# Reading an antibody interface on a precorrin-2 dehydrogenase family protein

A tyrosine sits on an exposed strand of the target, offering a binder both an aromatic ring and a backbone free to hydrogen-bond. The target is a precorrin-2 dehydrogenase/sirohydrochlorin ferrochelatase family protein from *Sulfurihydrogenibium azorense*, and the binder is an antibody Fv. All structures and binding outcomes here come from computation, not measurement.

Target sequence: MNPFPIILNIRDKKFLVIGGGKVATEKIKRLLIFTKNITILSPDLTSELKEIVDKEHLTYISQKYAPELISDYDIIIVAVNDIELQKKIYQYAKKITSYVTL

Starting design: VH: QVQLVQSGAEVKKPGSSVKVSCKASGGSISNHALSWVRQAPGQGLEWMGGIIPLLGKINYAQKFQGRVTITADESTSTAYMELSSLRSEDTAVYYCARLLNIRVYTSVSDPDDSEIWGQGTTVTVSS VL: QSALTQPASVSASPGQSITISCTGTSSEVENLYLVSWYQQHPGKAPKLLIFDGKPQPSGVSHRFSGSKSGNTASLTISGLQAEDEADYYCASLAKKYRVVFGTGTKVTVL

Binder residues carry the prefix VH or VL and are numbered sequentially along each chain, not by an antibody scheme. Unprefixed residues belong to the target.

That tyrosine is Y60. CDR-H3 pairs with the backbone of Y60 and S62, then reaches a helix bearing K50 and D54. VL covers the stretch from Q63 to L69, while CDR-H2 meets I61 and D72.

## The outskirts of CDR-H3 and CDR-L2

The first variant combines VH D110→E and VL P57→S, at positions with no steady target contact. Its predicted classification is affinity-enhancing, and both substitutions carry forward. Neither new residue engages the target and some contacts elsewhere disappear, so the contacts do not explain the gain.

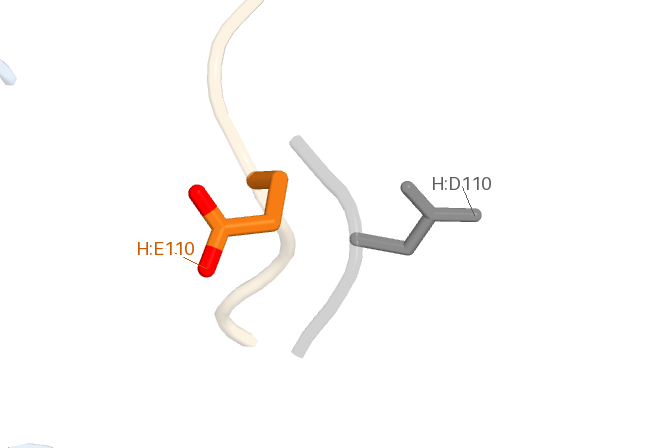
VH D110→E has no target residue near enough to draw; close-ups show old side chains in gray, new ones in orange and target residues in blue. The close-ups each come from a single predicted structure, whose polar contacts are dashed; the discussion ignores those that don't recur across predictions.

## The VL tyrosines and the strand pairing

VL Y33→R replaces a CDR-L1 ring lying against A66 and P67. VL Y97→S replaces a CDR-L3 ring that rests on L69 and hydrogen-bonds to its backbone. Following these substitutions, the complex is predicted to be far less stable than the running best's. No reliable binding arrangement emerges. Lost aromatic packing is a plausible cause, though the two effects cannot be separated.

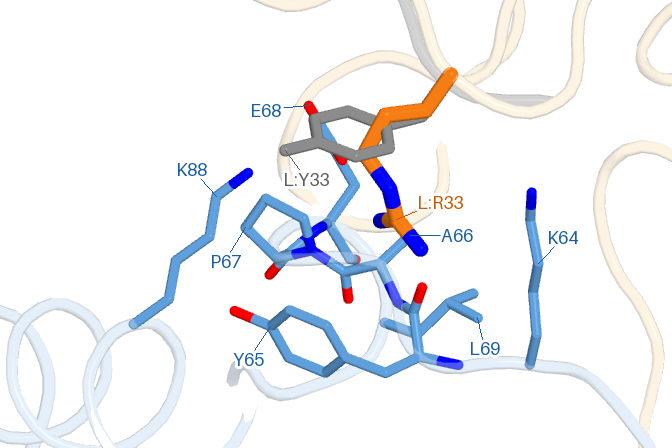
VL Y33→R is laid onto the earlier design's pose, near target A66, P67 and E68.

VH R103→Y alters a CDR-H3 residue whose backbone pairs with S62, while VL Y33→A removes the ring over A66 and P67. The computed call on binding is strongly unfavorable. The binder cannot be placed with confidence. Alanine may leave the P67 surface uncovered, but either substitution could be responsible.

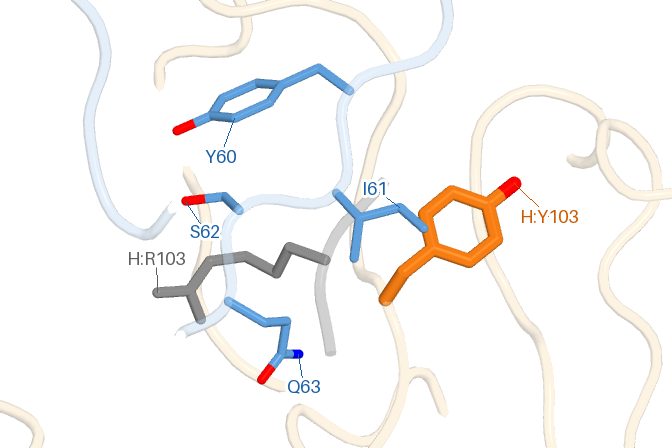
VH R103→Y is shown beside target Y60, I61, S62 and Q63.

VL F51→Y changes a framework residue that grazes Q63, and VL Y97→I changes the tyrosine on L69. For this variant, we'd expect weaker binding than the running best's. Its placement is too uncertain to read contacts from, leaving open whether the added hydroxyl or the branched isoleucine fits poorly.

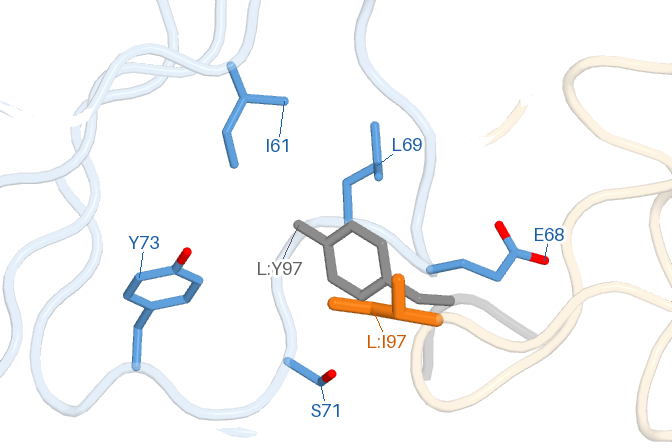
VL Y97→I is shown near target E68, L69, S71 and Y73.

## The VH loops around Y60 and I61

In CDR-H3, VH N101→H changes a residue whose backbone hydrogen-bonds to Q63, and VH P111→I changes one without steady contact. The result is predicted to be a far better binder, and it becomes the running best.

VH I111 now lies against Y60, whose packing with VH Y105 is lost, and VH H101 only brushes Q63. Elsewhere, VH V104 regains I61, VH R103 regains a hydrogen bond to the S62 backbone, and VH T106 meets H57. Replacing proline may free the loop to settle while supplying a nonpolar partner for Y60, although the histidine could also contribute.

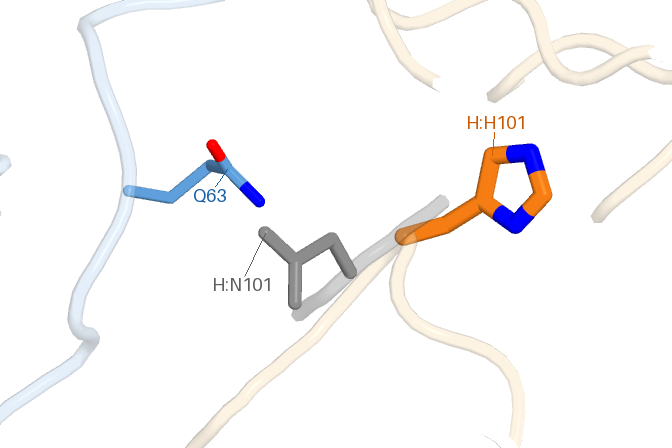
VH N101→H is shown with target Q63.

VH L55→N replaces the CDR-H2 leucine resting on I61, and VH S109→A replaces a CDR-H3 serine now only skimming D54. With these substitutions, the modelled binder holds the target much less firmly. VH N55 has no steady contact, VH A109 still skims D54, and VH L54 gains T59. Losing the hydrophobic pairing with I61 seems the likelier cost.

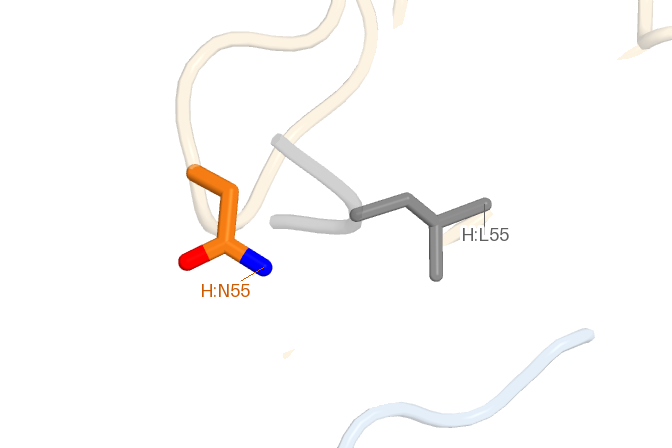
VH L55→N is shown with the old binder laid onto the new pose and no target residue close enough to draw.

## The P67–L69 patch and the middle of CDR-H3

VL Y33→K replaces the ring now covering A66, P67 and E68, while VL L93→F enlarges a CDR-L3 residue touching E68 and L69. The pair is classified as strongly affinity-reducing in the prediction. VL K33 forms a salt bridge with E68 but leaves A66, VL F93 keeps the leucine's partners, and VL K95 gains E68. An exposed salt bridge may be poor compensation for a broad ring, or phenylalanine may be too bulky.

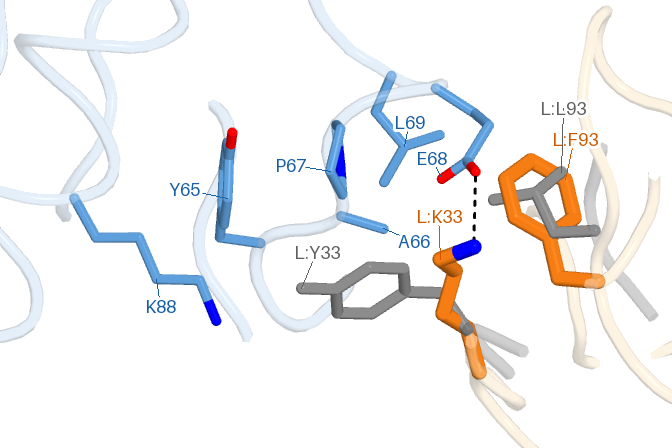
VL Y33→K and VL L93→F are shown around target A66, P67, E68 and L69.

VH V104→S changes the valine against I61, and VL F51→L changes the framework ring near Q63. Following both, the modelled complex is less stable. The serine only grazes Y60 and I61, the leucine makes no steady contact, and a backbone hydrogen bond to Q63 shifts from VH L100 to VH R103. This again suggests that I61 prefers nonpolar neighbors.

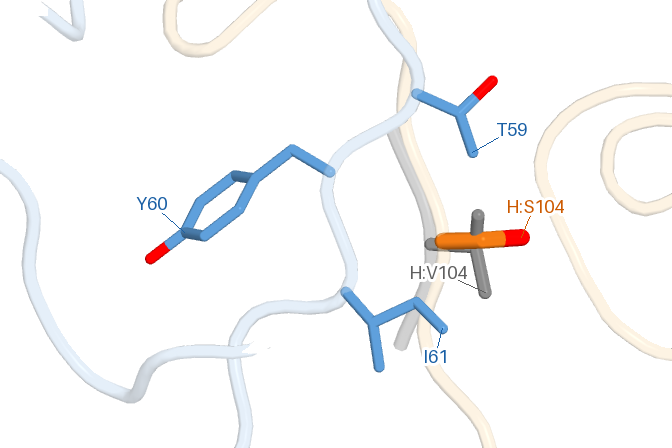
VH V104→S is shown beside target T59, Y60 and I61.

VH S107→G removes a side chain that hydrogen-bonds to D54, and VL L93→I reshapes the residue on E68 and L69. Evaluated for predicted binding, the pair is unfavorable. Isoleucine keeps both partners, but glycine merely brushes V53, D54 and L58, and nearby CDR-H3 packing on H57 and D54 is lost. Glycine's flexibility may loosen the loop, though isoleucine's different branching could matter too.

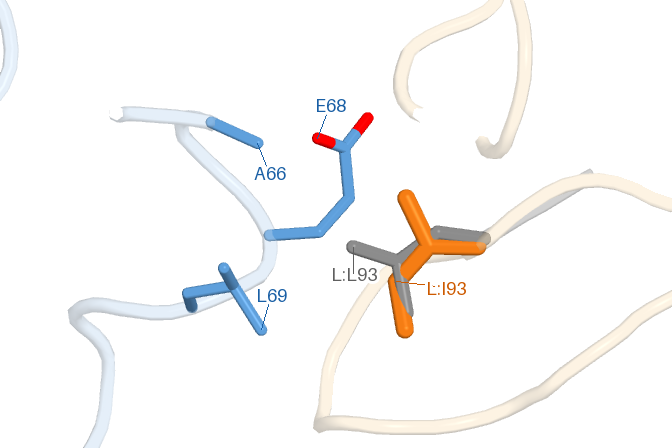
VL L93→I is shown with target A66, E68 and L69.

VH R103→E replaces an arginine hydrogen-bonded to S62 and Q63, and VL Y33→D replaces the ring spanning A66 to E68. We'd expect far weaker binding than the running best's. No trustworthy pose results. Aspartate could repel E68, but Y33 replacements in VL fare badly whether positive, neutral or negative, which points toward the missing ring.

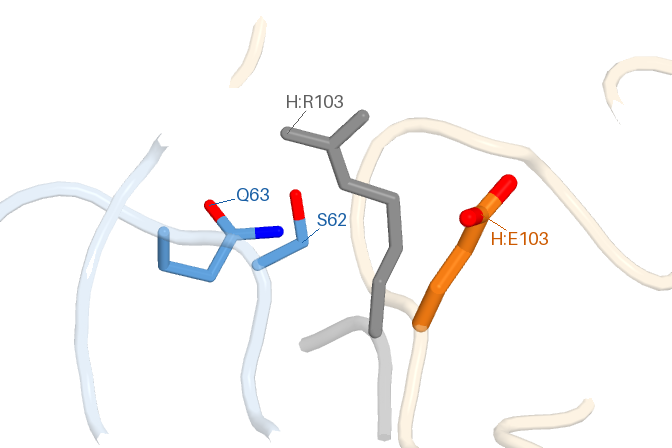
VH R103→E is shown with target S62 and Q63.

## The CDR-L3 rim and the strand's flanks

VH L54→R in CDR-H2 and VL K95→F in CDR-L3 alter residues that lightly touch T59 and E68, respectively. The variant is predicted to be on par with the running best and is not kept. The arginine finds no steady partner, while the phenylalanine lies against P67 and E68. Extra packing here apparently adds little, unless the arginine offsets it.

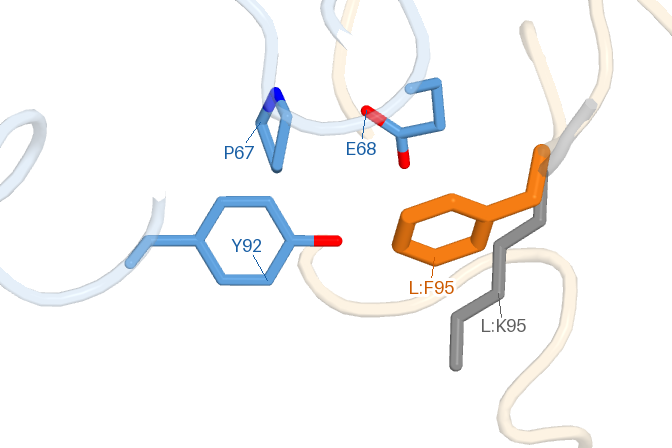
VL K95→F is shown near target P67, E68 and Y92.

VH L100→V changes a CDR-H3 residue whose backbone bonds to Q63, and VL Y97→N replaces the tyrosine on L69. With these, the modelled binder holds the target about as firmly, and the running best stands. Valine preserves the backbone bond, which needs no particular side chain. Asparagine only skims E68, L69 and S71, while VH K57 gains a hydrogen bond to the S71 backbone. The VL Y97 ring thus appears dispensable, at least in this setting.

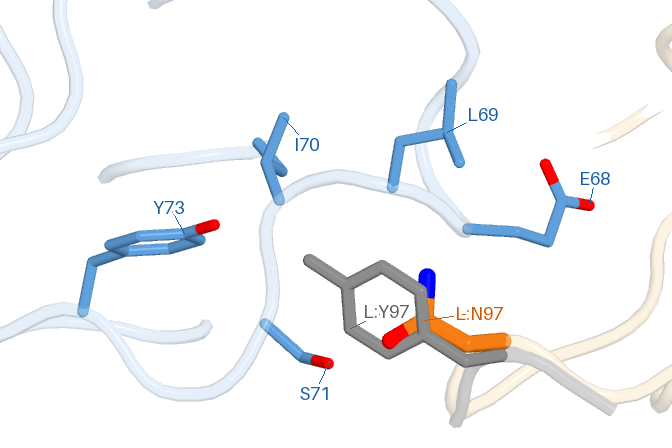
VL Y97→N is shown near target E68, L69 and S71.

## The D54 helix and the Q63–K64 loop

VH P53→L changes a CDR-H2 residue without steady contact. VH V108→I enlarges a CDR-H3 residue nestled against K50, V53 and D54, its backbone bonded to D54. The predicted classification is affinity-enhancing, and both join the running best. Isoleucine keeps those contacts and reaches Y60, while VL Y97 gains a hydrogen bond to the S71 backbone. The extra carbon plausibly fills space between helix and strand, although VH L53, still without a steady partner, could help indirectly.

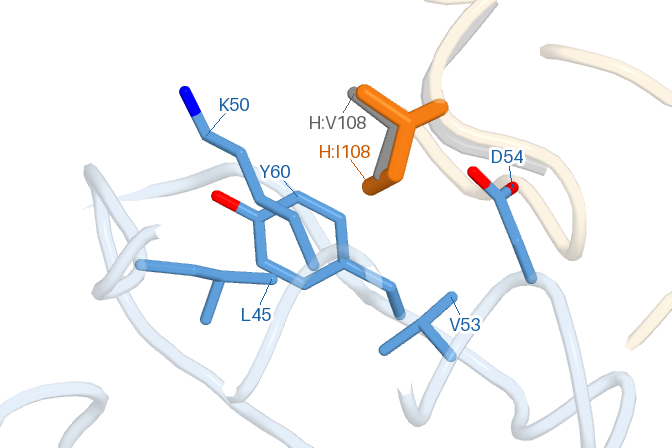
VH V108→I is shown among target L45, K50, V53, D54 and Y60.

VH S107→L replaces a serine now only grazing D54, and VL L34→M replaces a CDR-L1 leucine against Q63 and K64. Following these, the complex is predicted to be less stable. The new leucine contacts D54 and H57, and methionine keeps both partners, so the contacts offer no clear explanation. One possibility is that leucine shields charged D54 from water without offering a hydrogen bond.

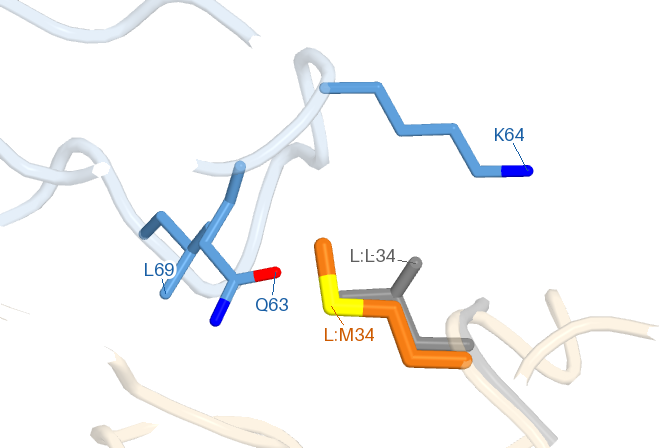
VL L34→M is shown with target Q63, K64 and L69.

VL L34→P alters that same CDR-L1 leucine, and VL F51→I replaces the ring brushing Q63. The computed call is neutral, and neither is kept. Proline only grazes Q63 and isoleucine has no steady contact. Meanwhile, VL N31 takes over P67 from VL Y33, and VH S107 hydrogen-bonds to D54. These adjustments may balance the losses.

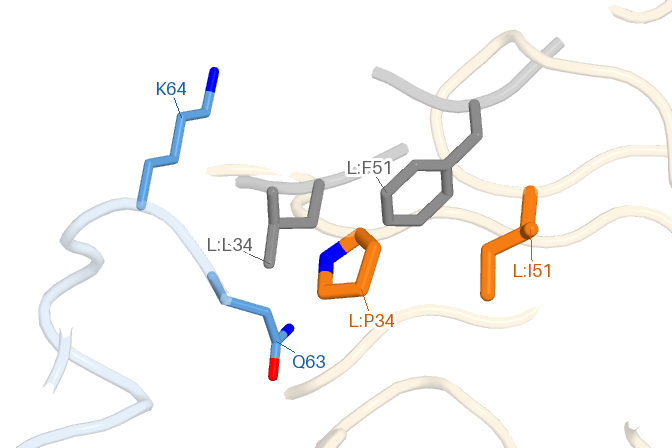
VL L34→P and VL F51→I are shown with target Q63 and K64.

## The whole interface

The overall best carries VH P53→L, VH N101→H, VH V108→I, VH D110→E, VH P111→I and VL P57→S. It is predicted to bind far better than the starting design, with a confidently modelled interface.

Final design: VH: QVQLVQSGAEVKKPGSSVKVSCKASGGSISNHALSWVRQAPGQGLEWMGGIILLLGKINYAQKFQGRVTITADESTSTAYMELSSLRSEDTAVYYCARLLHIRVYTSISEIDDSEIWGQGTTVTVSS VL: QSALTQPASVSASPGQSITISCTGTSSEVENLYLVSWYQQHPGKAPKLLIFDGKPQSSGVSHRFSGSKSGNTASLTISGLQAEDEADYYCASLAKKYRVVFGTGTKVTVL

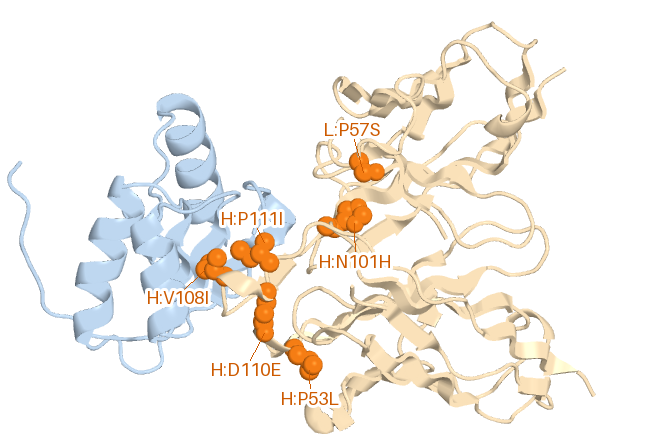
The final complex shows the target in pale blue, the binder in pale orange, and side chains that differ from the start as orange spheres.

The predictions favor a CDR-H3 that pairs with the target strand through the backbones of VH R103 and VH Y105, surrounded by aliphatic side chains: VH I108 and VH I111 at Y60, and VH L55 and VH V104 at I61. They also favor tyrosine at VL 33 over A66 to E68, leucine at VL 93 beside L69, and a small polar serine at VH 107 near D54. Salt bridges from VH K57 to D72 and VL D52 to K64 persist, though no variant tests them. VL 34, VL 95 and VL 97 tolerate some change.

The predictions discourage polar replacements beside I61, glycine or leucine at VH 107, and trading the VL Y33 ring for a charge or a small side chain. Keeping VH R103 is prudent, although it only ever changes alongside VL Y33. Because every variant pairs two substitutions, each single-position preference remains an inference.